The target is the preprotein translocase subunit SecB from Eubacteriales: MNINEIVKFPNQLIHVETTHVKSEKSGKLKHNEFNIEAHVEGEILDKNNGKSIITIKVSNDEYYIEITKAGEFKFEQQIEDEKEAKLFLEVQGVRILWSYVREDIYSISAKMLPHPIMIPTIDVLQTIKKAQ

The starting binder is a nanobody, numbered sequentially rather than by an antibody scheme: QVQLVESGGGLVQAGGSLRLSCTASGRTVSNYIVAWFRQAPGKERDRVSAISYDGSRTWYHDSVKGRFTISRDNAKNTVYLQMNSLKPEDTAVYYCAAGIINSRSNENFYPYWGQGTQVTVSS

Co-folded model of the target and the binder:
């Protein structure tokens, strides 16, 4: 397949930056489950650019790994409604950047724990469904 | 499934205080971020405050910073919102919501919601 034969999304992730990496382990390592929590935020940069910011933390009582990624998106259409654009950026932060952080967590956990951690892939549409 | 029930709403004079509680049943809330939202008549629902699953981080809307305090007691499966120095502008239905993704702008990231409790602040 030639790269020119794919269909591109109209709002493209054009830059990714890791702004925070923090991890620590302490005490005895057990065969325990971990908690996941995420924090997402959208920021308007100008009329055609926005930033998605996602922080994911995995932790239990023996360790944590916390990663923040910032992704810059170029919008094909000028942003008309800032609130709507921020909501879009938050969804894109989860949809796209989750996988970037997922790789970071796998790589870091492989170095610090007996077994690497693979956080689940996310179904964004089911996750954001209103009132179940 | 997590079932959430709010309590502690009511009528209060401006300058007064109320403490809202959000108690979970079914699955424990100790694995979730909990957020308080509010909706005034004719307005969109906005996030007022949120707290991480272990209480180590909190978030506040600028309009309530210094007046409201969110806390949790995971042993009681309960999250609290202490509301001090109440203003008529704080009049709204207050909802608690839970999830693993804390979103400032998109309430749809919270799969679990309470039914809401009314807070009315008179002058």
């Amino acid at each position: 397949m030639n790269i020119n034969e794919i269909v591109k999304f109209p709002n493209q992730l054009i830059h990714v930056e890791t702004t925070h990496v923090k991890s620590e382990k302490s005490g005895k390592l057990k065969h325990n489950e971990f908690n996941i929590e995420a924090h997402v935020e959208g920021e308007i940069l100008d009329k055609n650019n926005g930033k998605s910011i996602i922080t994911i933390k995995v932790s239990n009582d023996e360790y944590y790994i916390e990663i923040t990624k910032a992704g810059e998106f170029k919008f094909e259409q000028q942003i008309e409604d800032e609130k709507e654009a921020k909501l879009f950026l938050e969804v894109q932060g989860v949809r796209i950047l989750w996988s970037y952080v997922r790789e970071d967590i796998y790589s870091i956990s492989a170095k610090m724990l007996p077994h690497p951690i693979m956080i689940p892939t996310i179904d964004v549409l089911q996750t954001i469904k209103k009132a179940q | 499934q997590v079932q959430l029930v709010e309590s502690g709403g009511g009528l209060v004079q401006a300058g007064g205080s109320l403490r809202l509680s959000c108690t979970a049943s079914g699955r424990t809330v100790s694995n979730y971020i909990v957020a308080w939202f509010r909706q005034a008549p004719g307005k969109e629902r906005d996030r007022v405050s949120a707290i991480s699953y272990d209480g180590s981080r909190t978030w506040y809307h600028d309009s309530v910073k210094g007046r409201f305090t969110i806390s949790r007691d995971n042993a009681k499966n309960t999250v609290y919102l202490q509301m001090n120095s109440l203003k008529p502008e704080d009049t709204a239905v207050y909802y608690c919501a839970a999830g693993i993704i804390n979103s400032r702008s998109n309430e749809n990231f919270y799969p679990y919601w309470g039914q809401g409790t009314q807070v009315t602040v008179s002058s």

The site combines a target strand (Asn35 to Glu41) with helices carrying Leu87, Glu90, Val91, Val94 and Ile128. The binder's CDR3 pairs backbone to backbone with the strand and leans on the helices, while CDR1 and CDR2 meet the strand's side chains. All structures here are computed, and each mutation's effect is inferred from the modelled interface rather than measured.

## Candidate 1: Ser103→Met

Ser103, in CDR3, hydrogen-bonds to the target's Glu90. Ser103→Met is likely a major setback. No reliable pose emerges, plausibly because methionine adds bulk and cannot replace the hydroxyl's bond.

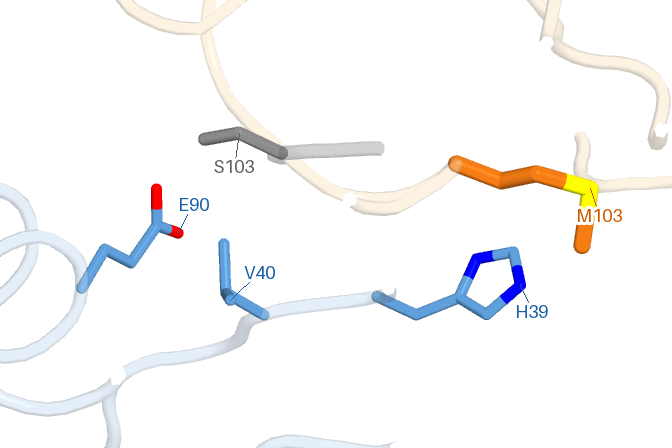
Ser103→Met overlaid on the earlier pose near target His39, Val40 and Glu90, with the old side chain gray, the new one orange and target residues blue. Here and below, any dashes link polar atoms that lie close in one sampled model; the text follows the consensus of the predictions, so the two can differ.

## Candidate 2: Ile100→Phe/Ser105→Arg

Ile100 pairs its backbone with the target's Ala38, and Ser105 bonds to target Glu90 through both backbone and side chain. Under these mutations, predicted affinity drops sharply. The binder has no dependable placement. Arginine might seem a natural partner for glutamate, but it may be too long here, and either change could be responsible.

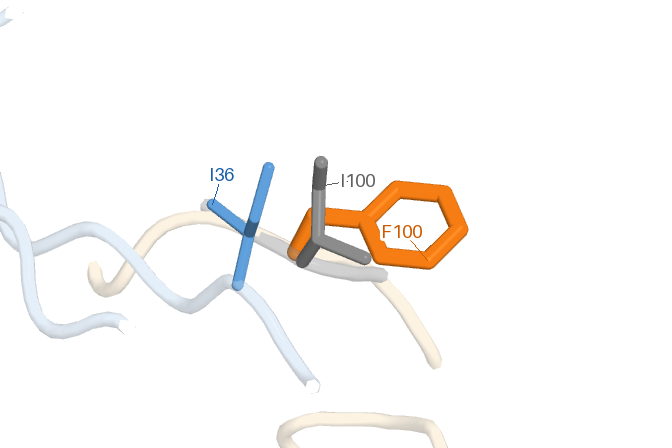
Ile100→Phe overlaid on the earlier pose beside target Ile36.

## Candidate 3: Arg104→Asn/Phe109→Ser

Arg104 only grazes the target's Val40 and Glu90, whereas Phe109 rests against Val40, Glu90, Val91, Val94 and Ile128. In the model, this pair hurts binding badly and leaves the pose uncertain. Removing a ring from a largely hydrophobic patch is the obvious suspect, though that change is not isolated.

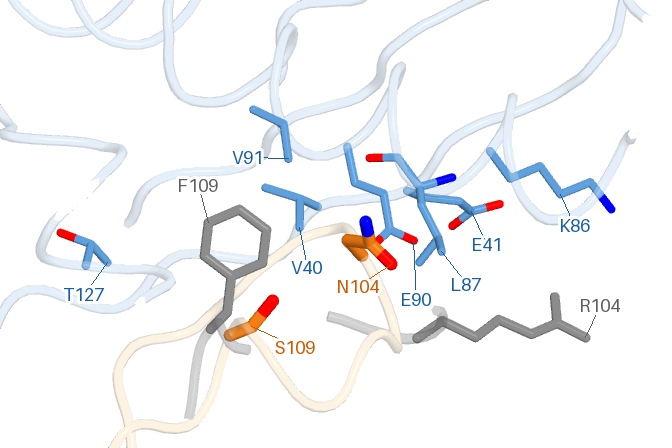
Arg104→Asn/Phe109→Ser overlaid on the earlier pose near target Val40, Glu90 and Val91.

## Candidate 4: Ser52→Glu/Pro111→Phe

Ser52 in CDR2 brushes the target's Glu37, and Pro111 in CDR3 brushes its Gln132. There is reason to expect much weaker binding, and no convincing pose appears. Such light contacts explain little, although the new glutamate might repel Glu37.

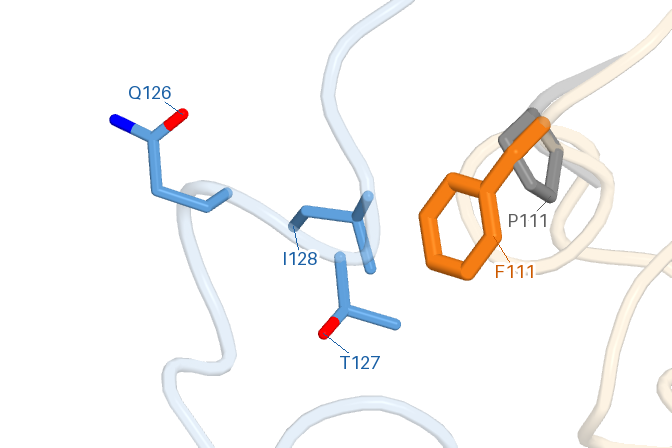
Pro111→Phe overlaid on the earlier pose near target Gln126, Thr127 and Ile128.

## Candidate 5: Tyr53→Ile

Tyr53, in CDR2, lies against the target's Asn35 and Glu37 and hydrogen-bonds to Glu37 and Ser59. Tyr53→Ile yields a binder predicted to grip more firmly. Isoleucine keeps the packing without those bonds, and binder Ile33, Phe109 and Pro111 gain contact with target His39, Val124 and Ala131, respectively. A smaller side chain may let the nanobody settle closer. This becomes the best design so far.

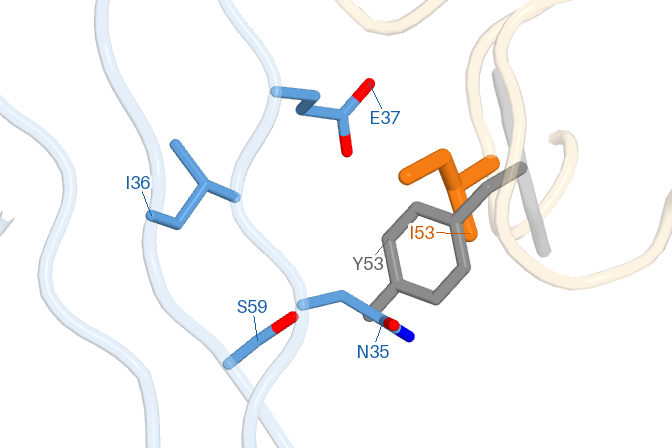
Tyr53→Ile beside target Asn35, Glu37 and Ser59.

## Candidate 6: Asp54→Glu/Ile100→Ser

Asp54 forms a salt bridge with the target's Lys57, and Ile100 pairs with its Ala38. The combination is likely a large step backward, with no trustworthy pose. Glutamate keeps the charge but changes its reach, while serine may support strand pairing less well than isoleucine.

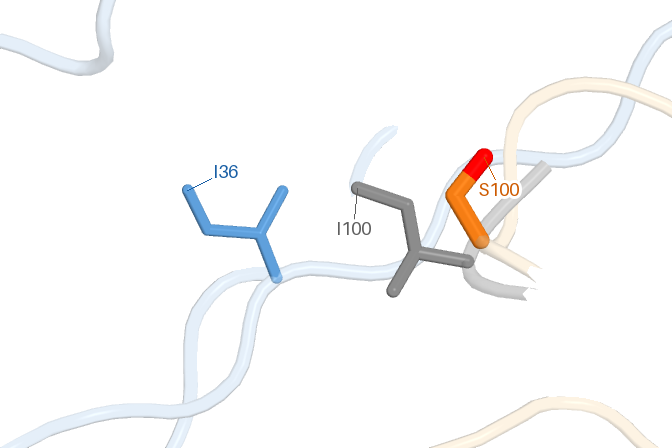
Ile100→Ser overlaid on the earlier pose beside target Ile36.

## Candidate 7: Arg104→Pro

Arg104 now makes a backbone hydrogen bond to the target's Glu90. Under Arg104→Pro, computed affinity moves upward. Proline packs against Glu90 instead, while binder Ile101 and Pro111 lose their packing with target Ala38 and Ala131. The ring may hold CDR3 in a favorable turn, outweighing those losses. The mutation is carried forward alongside Ile53.

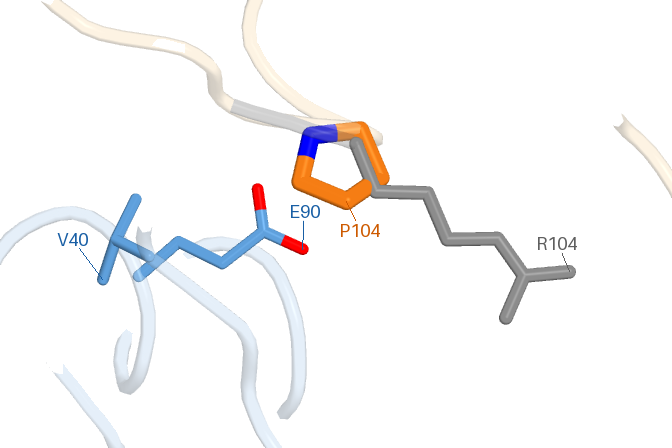
Arg104→Pro beside target Val40 and Glu90.

## Candidate 8: Ile100→Glu

Ile100 bonds to the target's Ala38 through its backbone. Evaluated alone, Ile100→Glu severely hurts predicted binding, and the pose becomes unreliable. The side chain evidently matters too, perhaps because a branched hydrophobic residue favors strand geometry and suits the nearby target Ile36.

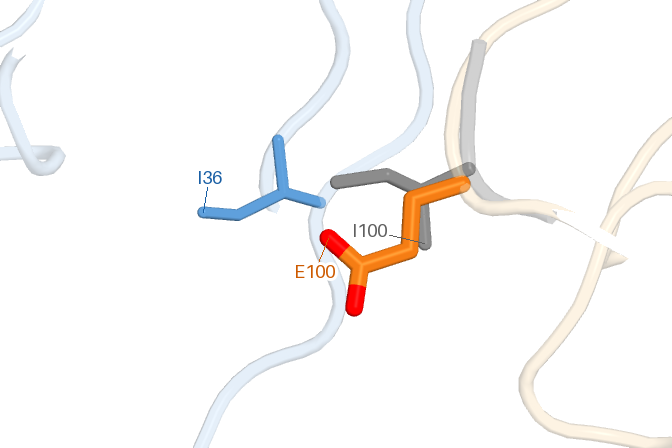
Ile100→Glu overlaid on the earlier pose beside target Ile36.

## Candidate 9: Pro111→Met

Pro111 sits at the interface's edge, just reaching the target's Ala131. Expect Pro111→Met to make binding neither stronger nor weaker. Methionine finds no consistent contact, suggesting that this position contributes little directly. Proline stays.

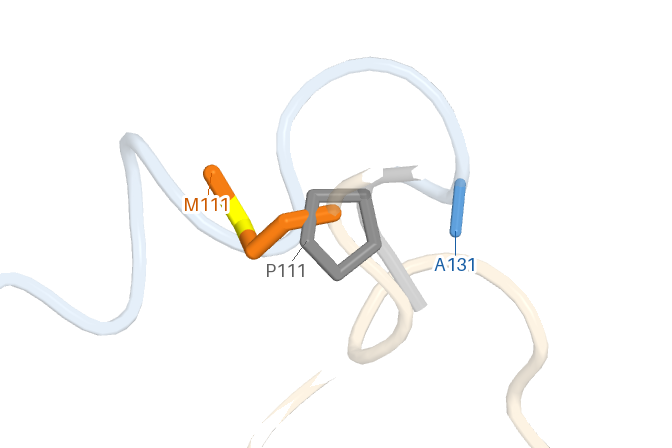
Pro111→Met near target Ala131.

## Candidate 10: Asn102→Phe/Pro104→Leu

Asn102 pairs its backbone with the target's Ala38 and Val40, and both packs against and hydrogen-bonds to His39. Pro104 rests on target Glu90. The resulting binder is predicted to grip far less firmly than the best design so far.

Phenylalanine keeps the pairing and packing but loses the His39 bond, and leucine merely skims target Glu41. Other contacts rearrange, with binder Ile33 leaving His39. The missing bond, a looser loop or both could account for the drop.

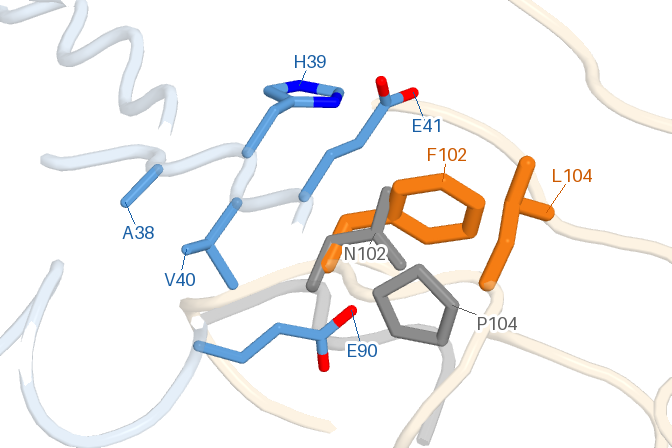
Asn102→Phe/Pro104→Leu near target His39, Val40, Glu41 and Glu90.

## Candidate 11: Ile33→Pro/Arg57→Ser

Ile33, in CDR1, packs against the target's Glu37 and His39, while binder Arg57 scarcely reaches target Thr55. This pair is likely a substantial setback. Neither replacement holds a contact, the pose shifts, and binder Phe109 leaves target Val124. Proline may distort the backbone at the end of CDR1, though the serine could contribute.

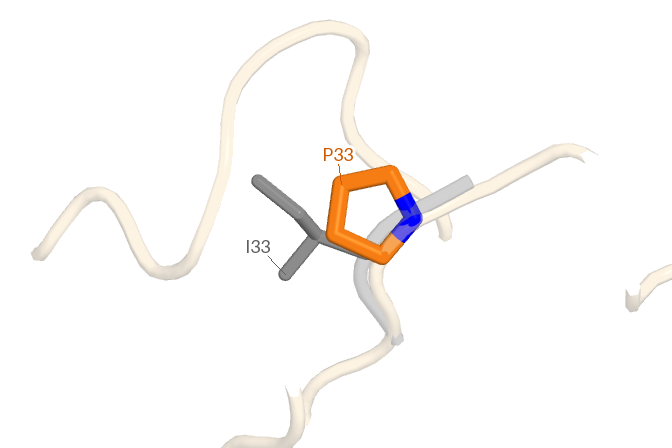
Ile33→Pro, with the old binder overlaid on the new pose and no target residue close enough to draw.

## Candidate 12: Ser103→Pro/Phe109→His

Ser103 bonds to the target's Glu90, and Phe109 now nestles among its Val91, Val94, Val124 and Ile128. Under these mutations, modelled affinity falls steeply and no credible pose remains. Proline removes a hydrogen-bond donor and histidine brings polarity to a greasy surface, so either could be costly.

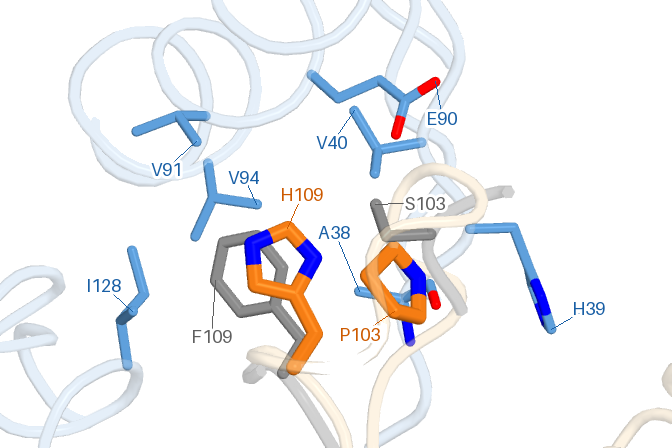
Ser103→Pro/Phe109→His overlaid on the earlier pose near target Glu90, Val91, Val94 and Ile128.

## Candidate 13: Tyr110→Met

Tyr110 makes only glancing contact with the target's Ala131. In the model, Tyr110→Met neither helps nor hurts binding. Methionine touches Ala131 just as lightly, so the ring seems unimportant to the interface. Tyrosine is kept.

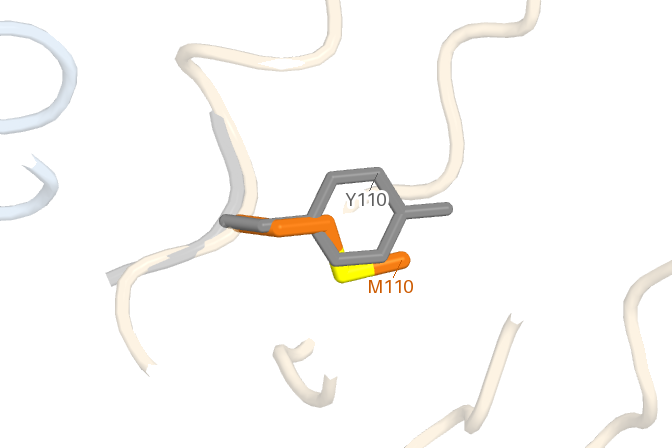
Tyr110→Met, with no target residue close enough to draw.

## Candidate 14: Ser103→Glu

Ser103 donates a hydrogen bond to the target's Glu90. There is reason to expect that Ser103→Glu makes binding far weaker. The pose is uncertain, and charge repulsion is plausible. Since neutral methionine also fares badly, the shared problem is more likely extra size or the lost hydroxyl.

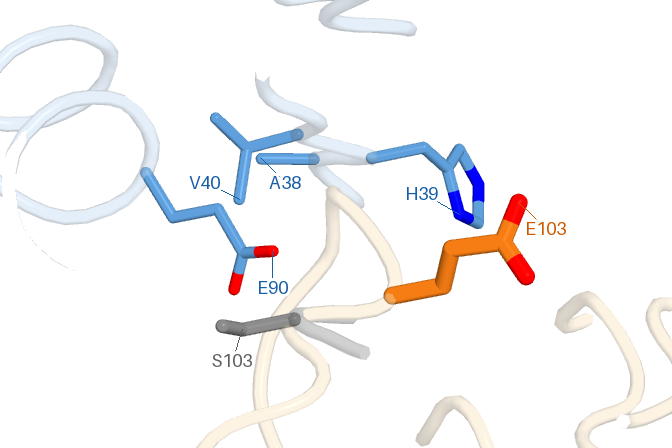
Ser103→Glu overlaid on the earlier pose near target His39, Val40 and Glu90.

## Candidate 15: Ile33→Val/Asn106→Ile

Ile33 contacts the target's Glu37 and His39, and Asn106 lies against its Leu87. Together these mutations yield a binder expected to grip more firmly.

Valine keeps only Glu37, but Ile106 spreads across Leu87, Glu90 and Val91. Binder Asn108 gains a bond to the backbone of target Ile128 and packing with Ala131, while Phe109 gives up Val91 and Ile128. Better hydrophobic coverage of the helix is a reasonable explanation, although neither mutation is tested alone. Both join the best design so far.

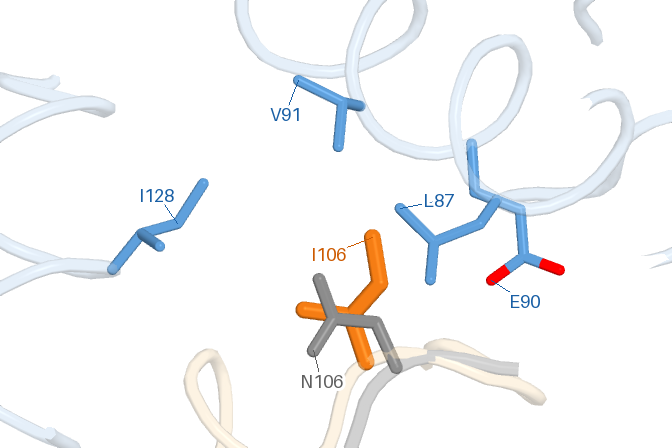
Asn106→Ile beside target Leu87, Glu90, Val91 and Ile128.

## Candidate 16: Ile100→Pro/Ile101→Leu

Ile100 now packs against the target's Ile36 as well as pairing with Ala38, and Ile101 touches target Val94 and Trp98. The double mutation is likely a serious setback. Proline keeps the Ala38 bond but loses Ile36, and leucine trades Trp98 for Ala38. Binder Ile53 and Ile106 also lose target Asn35 and Leu87, suggesting that reshaping this stretch unsettles the wider fit.

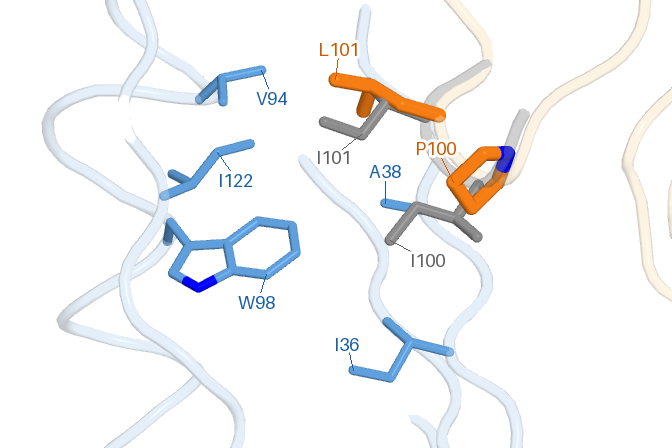
Ile100→Pro/Ile101→Leu near target Ile36, Ala38, Val94 and Trp98.

## Candidate 17: Ile53→Trp

Ile53 packs against the target's Asn35 and Glu37, with a backbone bond to the latter. Under Ile53→Trp, predicted affinity moves downward. Tryptophan keeps Glu37 but loses Asn35. Binder Asn31 loses its bond to Asn35 too, and Asp54 its salt bridge to target Lys57. As with tyrosine, a large ring seems to fit less well than isoleucine.

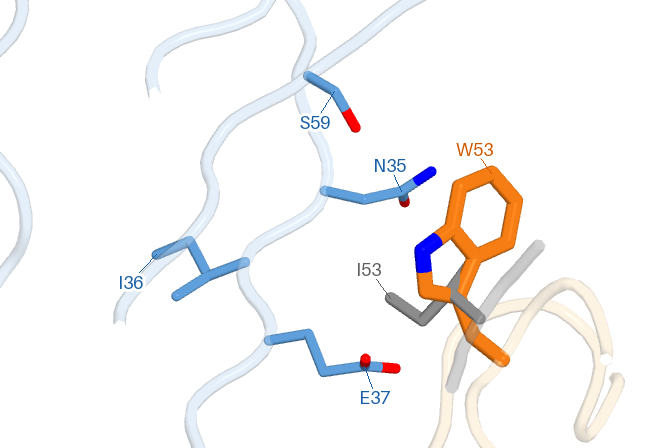
Ile53→Trp beside target Asn35, Glu37 and Ser59.

## Candidate 18: Pro104→Lys

Pro104 sits against the target's Val40 and Glu90. The calculation has Pro104→Lys hurting binding. Lysine hardly touches either residue and forms no salt bridge, although binder Phe109 regains target Ile128. Together with the arginine result, this suggests that compactness and rigidity matter more here than positive charge.

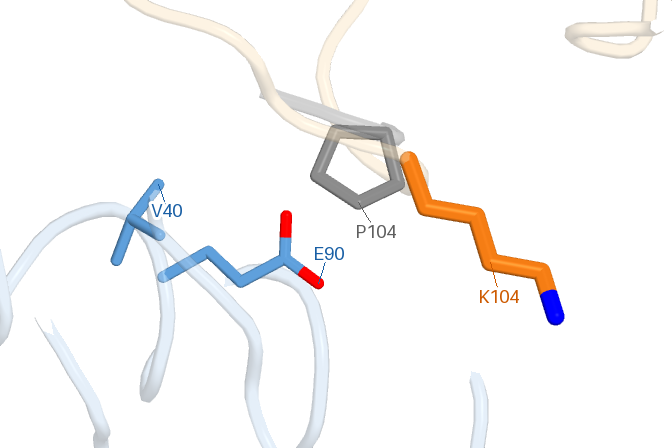
Pro104→Lys beside target Val40 and Glu90.

## The final design

The best overall is candidate 15, carrying Ile33→Val/Tyr53→Ile/Arg104→Pro/Asn106→Ile. Its modelled interface is confident, and it is predicted to bind much better than the starting nanobody.

Its sequence is: QVQLVESGGGLVQAGGSLRLSCTASGRTVSNYVVAWFRQAPGKERDRVSAISIDGSRTWYHDSVKGRFTISRDNAKNTVYLQMNSLKPEDTAVYYCAAGIINSPSIENFYPYWGQGTQVTVSS

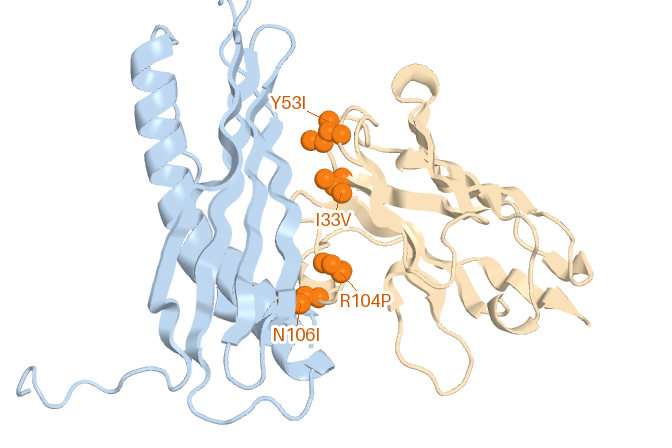
The final complex, with the target pale blue, the binder pale orange and the mutated side chains as orange spheres.

## What this target wants

The predictions favor a CDR3 that pairs with the target's Ala38 and Val40, using a branched hydrophobic residue at binder position 100 and Asn102 to bond with target His39. Target Glu90 is best served by small hydroxyls at binder positions 103 and 105, with proline between them. Binder Ile101, Ile106 and Phe109 cover the hydrophobic helical surface around target Leu87, Val91, Val94 and Trp98. The evidence is clearest for positions 100, 103 and 104, since the others change only in pairs.

Outside CDR3, the favored design has compact aliphatic residues at 33 and 53 against target Glu37, and keeps salt bridges from Asp54 and Glu44 to target Lys57 and Lys83. Positions 110 and 111 each tolerate methionine without gain. The models argue against large rings at 53, glutamate at 100, longer side chains at 103 and flexible basic residues at 104, and suggest caution with polar replacements for Phe109.